Mutating a nanobody against an alphaproteobacterial head-to-tail stopper

Target, the head-to-tail stopper from Alphaproteobacteria: MSAFAAAVDLLFADPNIGRDAVHTPDGGTPVPVRIIVRRADEVTGFGEARLWSETTRIDLRVAEVANPRPGDRIDIGGDAFLIQGEPIRDRERLVWTVDLRPA

Starting nanobody, numbered sequentially along the chain: AVQLQASGGGFVQPGGSLRLSCAASGFTFRNYSSNWFRQAPGKEREFVSEIIGSNGRTYYADSVKGRFTISRDNSKNTVYLQMNSLRAEDTATYYCAKLVYDREDFDLILYWGQGTQVTVSS

Predicted starting complex, target first:
């Protein structure tokens, strides 16, 4: 395990940056994971309770989820999502970035 | 250009103390954390300490816990490592680093500074 991986693991574990979620592969067993939510919501407009075009993007550690696939389920705080599109891995191969759509 | 400069190393007897500093300049991205690593001759670089940028929470390798303290001064864009109760096995080149997450490139980037030598010897 590289020194870089240790720093990344601590970042994901931080209670203010990371949060708990559940990854369920298509046809598979739910597995708890630790994620970072990068872009949850966007508000566009004044005088409304909320106007937005939703794109949810999260990071997963490769050590927890070796091969996330489009269509896999992610549960965050009681909300269900599906992985949309091809996951992207960072150049150090430590982190997956995935886009989510509501299930 | 991003620059990280570690300083404050030197020769010290076992049981002594040193304070390392890491001054940063040229960063335009939000940094997730600031880190200290060290590398002894013939060994791989190892994690020493991390301070989280957003909340100031600190983390330490087991080998230094209770003896080393990471801290920061945001007004000076500087991170410190206070090293107490130094031992011969703490002899190493110490490097500061910043972990930055670039959302546009989807990359975790670890920027490294020049190291500073710490030698603990009687």
């Amino acid at each position: 395990m590289s020194a870089f991986a240790a720093a990344v693991d601590l970042l994901f574990a931080d209670p203010n940056i990371g949060r708990d979620a559940v990854h369920t592969p298509d046809g598979g067993t739910p597995v708890p994971v630790r994620i970072i939510v990068r872009r949850a919501d966007e508000v566009t407009g004044f005088g409304e309770a909320r106007l937005w075009s939703e794109t949810t993007r999260i990071d997963l550690r490769v050590a927890e989820v070796a091969n996330p696939r489009p269509g896999d389920r992610i549960d965050i705080g009681g909300d269900a999502f599906l992985i949309q599109g091809e996951p992207i891995r960072d150049r150090e191969r430590l982190v997956w970035t995935v886009d989510l759509r509501p299930a | 250009a991003v620059q990280l400069q570690a300083s404050g190393g030197g020769f010290v007897q076992p049981g002594g103390s040193l304070r390392l500093s890491c001054a940063a300049s040229g960063f335009t991205f939000r940094n997730y954390s600031s880190n200290w690593f060290r590398q002894a001759p013939g060994k791989e670089r190892e994690f020493v300490s991390e301070i989280i940028g957003s909340n100031g929470r600190t983390y330490y390798a087991d080998s230094v816990k209770g003896r080393f303290t990471i801290s920061r001064d945001n007004s000076k864009n500087t991170v410190y490592l206070q090293m107490n109760s130094l031992r011969a096995e703490d002899t190493a080149t110490y490097y500061c680093a910043k972990l930055v997450y670039d959302r546009e490139d989807f990359d975790l980037i670890l920027y490294w500074g020049q190291g500073t030598q710490v030698t603990v010897s009687s």

Every structure here, and every gain, loss or tie, is computed rather than measured.

The first mutant is R57F+Y59Q, in CDR2. Binder R57 forms a salt bridge with target D14 and rests against P15, while binder Y59 touches target L10 and hydrogen-bonds to the same D14. The calculation disfavors the pair, and the starting design remains the running best. The mutant has no reliable pose. Losing the positive charge beside the aspartate is a likely cost, though the two mutations are not separated here.

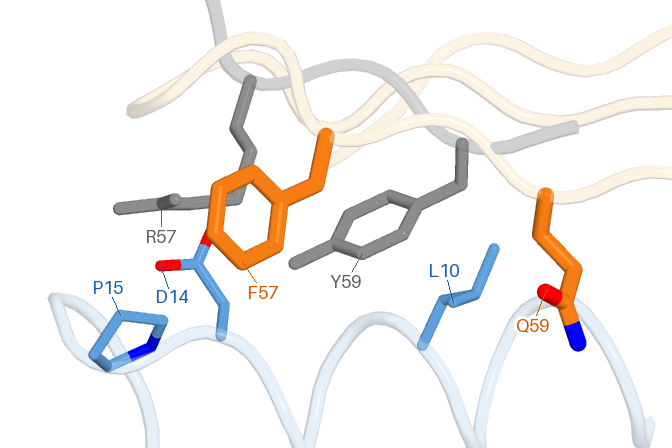
R57F+Y59Q beside target L10, D14 and P15, with old side chains gray, new ones orange and target residues blue. The close-ups each come from a single predicted structure, whose polar contacts are dashed; only those that persist from model to model count as bonds in the text.

E50L replaces a CDR2 glutamate that lies against A7 of the target's N-terminal helix. The result is a tie, and the mutation is not kept. The leucine's contacts are uncertain, but the tie suggests that neither the charge nor a nonpolar replacement offers much advantage next to this alanine.

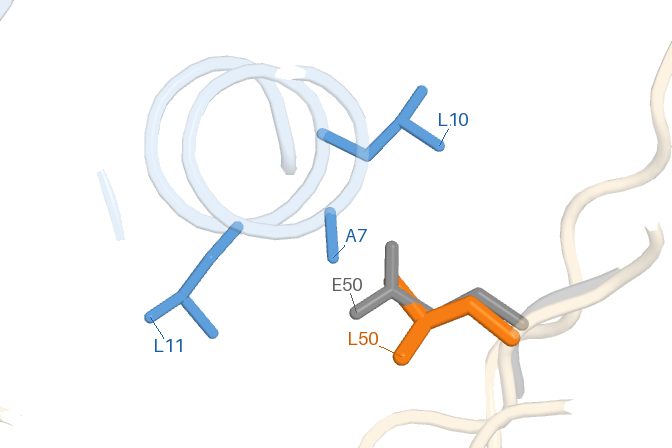
E50L with target A7, L10 and L11.

I52Y puts an aromatic ring in CDR2, where the isoleucine touches target L11 and I17. This mutant is disfavored by the calculation and dropped. It cannot be placed with confidence, but tyrosine may be too bulky for a spot that suits a compact aliphatic side chain.

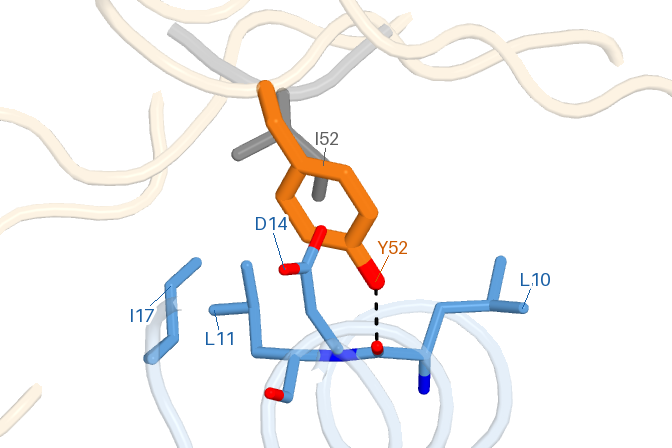
I52Y near target L10, L11, D14 and I17.

E50F returns to the binder glutamate beside target A7. The calculation is indifferent, so E50 stays. No dependable pose emerges. With leucine and phenylalanine both neutral, extra hydrophobic surface at this position seems to add little.

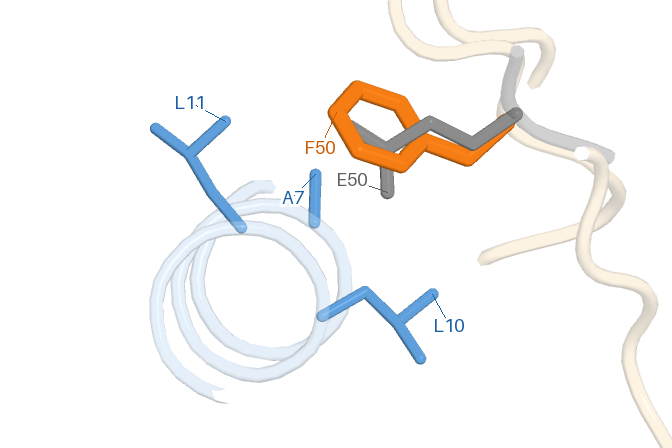
E50F with target A7, L10 and L11.

E50R+L108Y reverses the charge next to target A7 and enlarges a CDR3 leucine that touches V95 on a target strand. The combination is disfavored and set aside, its contacts unresolved. Arginine may fit poorly against the nonpolar helix face, or tyrosine may crowd the strand.

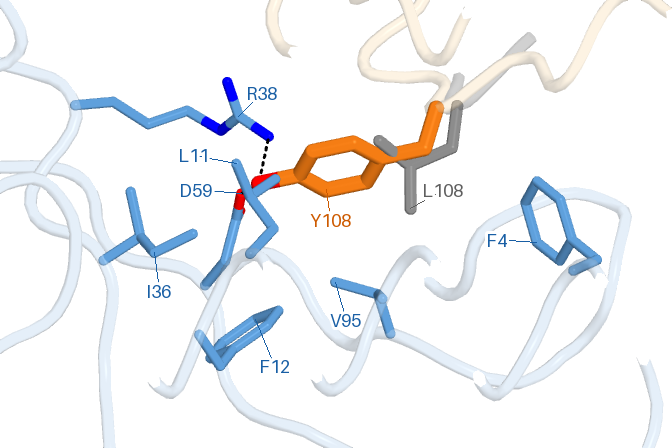
L108Y among target residues including F4, L11, F12 and V95.

Y101F+L108N alters two CDR3 residues: Y101, which lies against target R38 and hydrogen-bonds to it, and L108, the partner of target V95. The calculation disfavors this mutant, and neither mutation is kept. There is no trustworthy pose, but each could plausibly hurt. Phenylalanine lacks the hydroxyl for a side-chain hydrogen bond, and asparagine brings a polar amide to a hydrophobic contact.

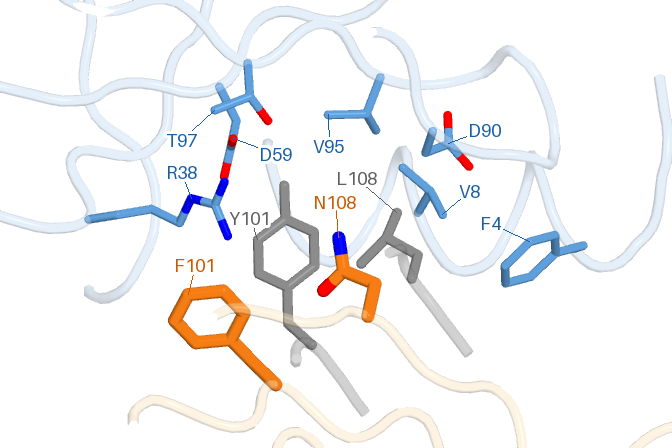
Y101F+L108N laid onto the earlier design's pose, with target residues including R38, D59 and V95.

R57Y changes only the binder arginine that pairs with target D14 and touches P15. It is disfavored, so the arginine stays. Although the tyrosine's placement is uncertain, a neutral ring cannot form a salt bridge, which supports the idea that the charge pair matters.

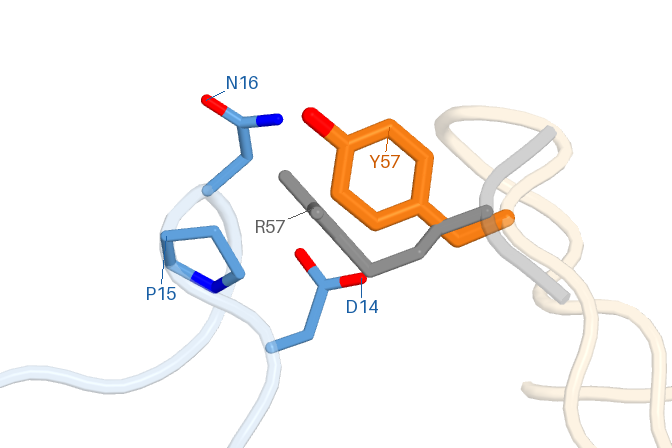
R57Y beside target D14, P15 and N16.

N35D adds a negative charge at a CDR1 position that only grazes target A7. The calculation finds no real difference, and the running best is unchanged. The aspartate remains just as marginal. Elsewhere, binder E50 gains contact with target L10, binder I52 loses target I17, and binder Y59 loses its hydrogen bond to target D14. These shifts may offset one another or simply be minor.

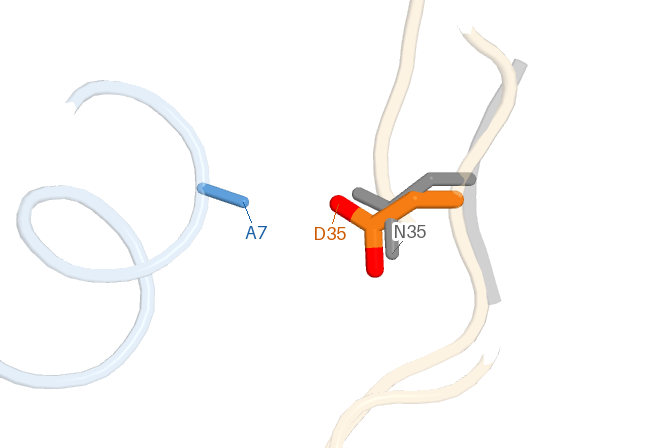
N35D with target A7.

I52L+I109Y combines an isomer swap at the CDR2 contact with target L11 and I17 and a new ring at a CDR3 position that brushes target R91. Disfavored by the calculation, the pair is discarded. With no credible pose to inspect, leucine's different branching and the tyrosine's bulk both remain possible causes.

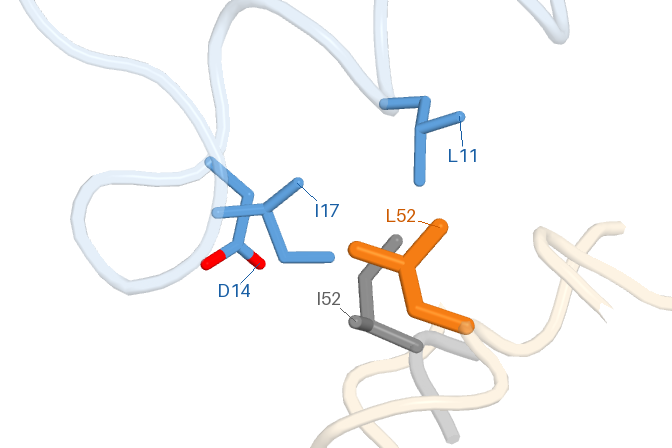
I52L near target L11, D14 and I17.

I52T+R103Y makes that same neighbor of target L11 and I17 smaller and more polar, and replaces a CDR3 arginine that has no lasting target contact. The calculation disfavors it, leaving the starting design in place. The new contacts cannot be assigned. Every mutant lacking binder I52 has lost ground, which suggests that its shape and hydrophobicity suit the site, although only I52Y tests the position alone.

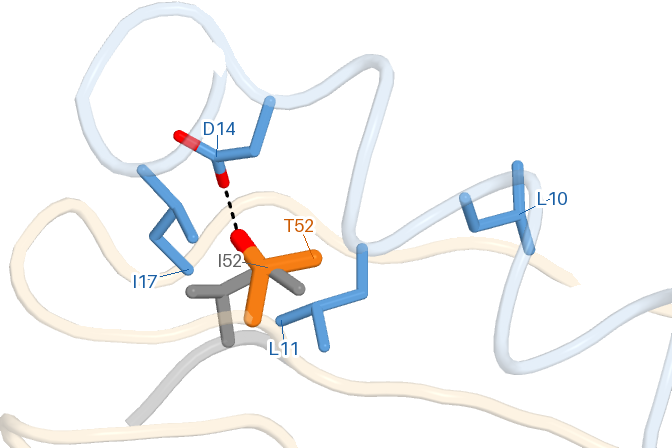
I52T near target L10, L11, D14 and I17.

I109Q exchanges the CDR3 isoleucine that brushes target R91 for a polar amide. It is favored by the calculation and becomes the running best. The glutamine makes no persistent contact itself. Binder L99 and Y101 now reach target L11, and binder R57 gains a hydrogen bond to target N16. Meanwhile, binder Y32 leaves L11, and Y101 no longer lies against target R38. The benefit may come from removing a poorly buried hydrophobic group and letting CDR3 settle differently.

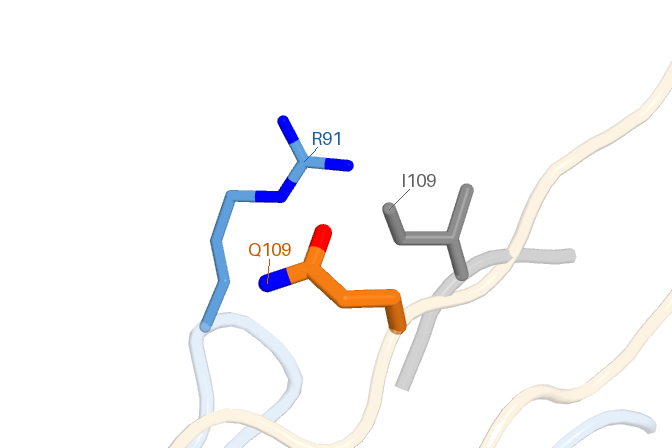
I109Q with target R91.

D107Q neutralizes and lengthens a CDR3 aspartate in glancing contact with target R38, I88, R89 and D90. The calculation favors the mutation, and it is carried forward with I109Q. Q107 now rests on target I88, perhaps because it reaches farther and is not repelled by target D90. Binder Y32 regains target L11, and framework residues F37 and R45 pick up target A7 and F4, respectively. Binder R57 loses its bond to target N16, and binder Y101 leaves target L11 and I17.

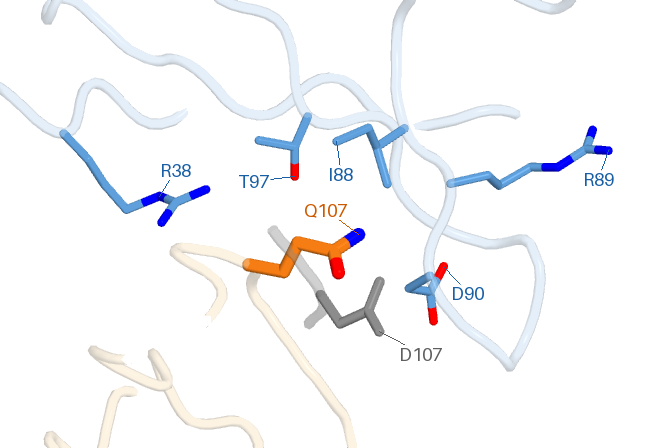
D107Q among target R38, I88, R89, D90 and T97.

R57W+L108Y places large aromatics at the binder's salt bridge to target D14 and at its contact with target V95. The mutant is strongly disfavored and is not kept. It yields no reliable pose. The outcome fits the other aromatic replacements of binder R57, and tyrosine at 108 may add to the cost, though L108 is never mutated alone.

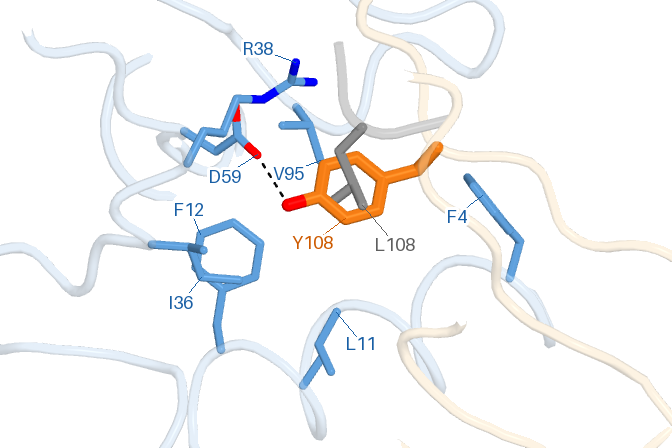
L108Y among target residues including L11, I36, R38 and V95.

S54I+R103H changes a CDR2 serine that skims target N16 and I17, along with the CDR3 arginine that has no stable partner on the target. This pair is favored, and both mutations join the running best. I54 sits against target I17, H103 makes no lasting contact, and binder N55 stops leaning on target N16. The new hydrophobic contact between isoleucines is an appealing explanation, but a contribution from R103H cannot be excluded.

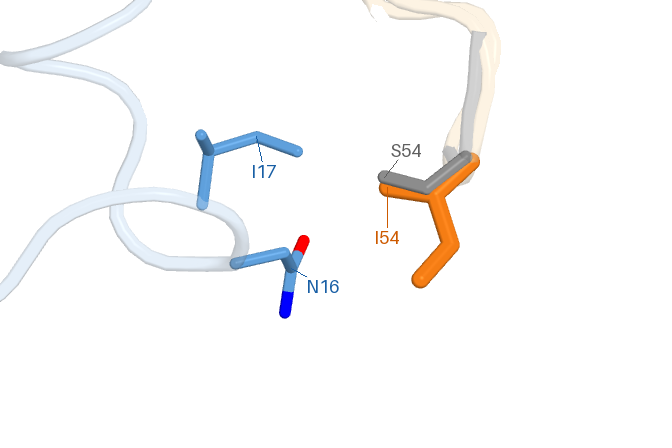
S54I beside target N16 and I17.

Y32Q removes a CDR1 ring that, in the running best, touches target L11 and I36. The calculation strongly disfavors it, and the running best stands. Q32 holds no steady contact, and the losses extend into CDR3: binder L99 leaves target L11, binder F106 loses a backbone hydrogen bond to target R57, and binder Q109 loses a contact it has by now made with target D90. In this background, the ring may help hold the neighboring loop in place.

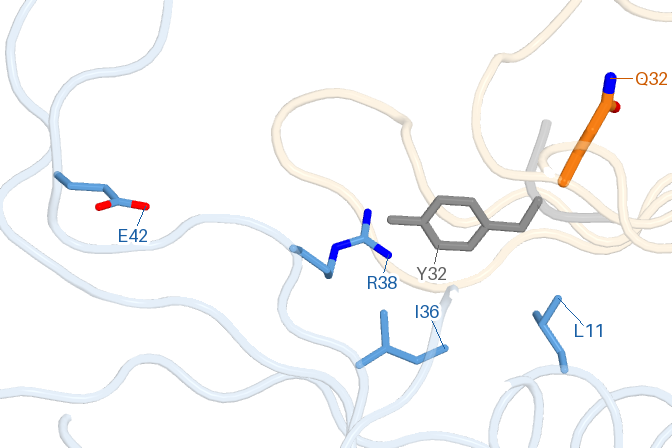
Y32Q with target L11, I36, R38 and E42.

Y32Q+G53S replaces the same tyrosine on target L11 and I36, and also gives a side chain to a CDR2 glycine that has no regular target contact. The calculation favors the pair, which becomes the running best. Q32 now touches target L11, and binder Y101 gains a hydrogen bond to target D59. The bond from binder F106 to target R57 is lost again, so its absence alone is unlikely to explain the previous result. Only G53S distinguishes the two mutants, so it accounts for the reversal, yet S53 has no steady target contact to explain how. Serine may restrict the CDR2 backbone in a way that accommodates Q32. Its effect alongside the original tyrosine is untested.

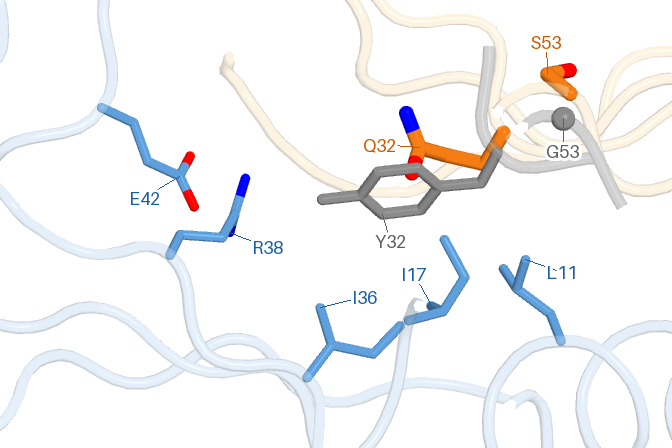
Y32Q+G53S with target L11, I17, I36, R38 and E42.

The overall best design carries Y32Q+G53S+S54I+R103H+D107Q+I109Q. The calculation strongly favors it over the start and models its interface with confidence.

Final nanobody: AVQLQASGGGFVQPGGSLRLSCAASGFTFRNQSSNWFRQAPGKEREFVSEIISINGRTYYADSVKGRFTISRDNSKNTVYLQMNSLRAEDTATYYCAKLVYDHEDFQLQLYWGQGTQVTVSS

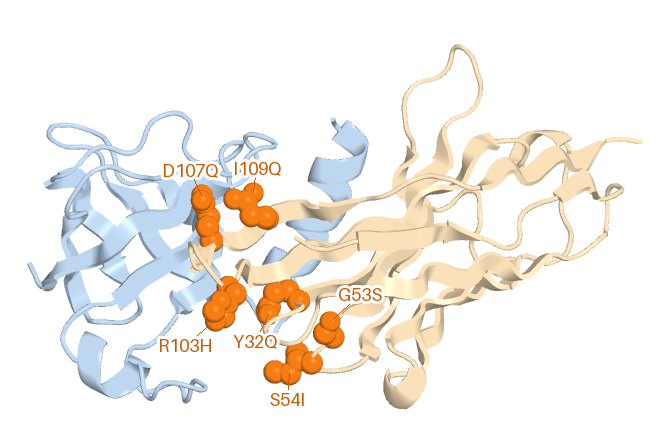
The whole final complex, with the target pale blue, the binder pale orange and side chains that differ from the start shown as orange spheres.

Against this target, the predictions favor a largely nonpolar surface covering the N-terminal helix. Binder framework residues F37, R45, F47 and W112 together cover target A3, F4, A6, A7 and L10. In CDR3, L99 meets target A7, V8 and L11, L108 spans target L11 and V95, and L110 rests on target F4. Binder position 50 is more permissive, with glutamate, leucine and phenylalanine faring about equally.

At the target loop from D14 to I17, the predictions favor polar partners for the aspartate and compact hydrophobic ones for the isoleucine. Binder R57 supplies the positive charge, N55 and Y59 add hydrogen bonds, and I52 and I54 lie against target I17. At the charged target loop from I88 to E92, neutral glutamines are preferred at binder 107 and 109, where in the final model they hydrogen-bond to the target backbone. Binder Y111 bonds to target R91, and nearby, binder Y101 lies against target R38 and bonds to D59.

The predictions argue against aromatics at binder 57 and tyrosine at 52. They also caution against other replacements of I52 and against tyrosine or asparagine at 108, though that evidence comes only from double mutants. Glutamine at binder 32 is favored only together with serine at 53, so those two mutations are best carried as a pair.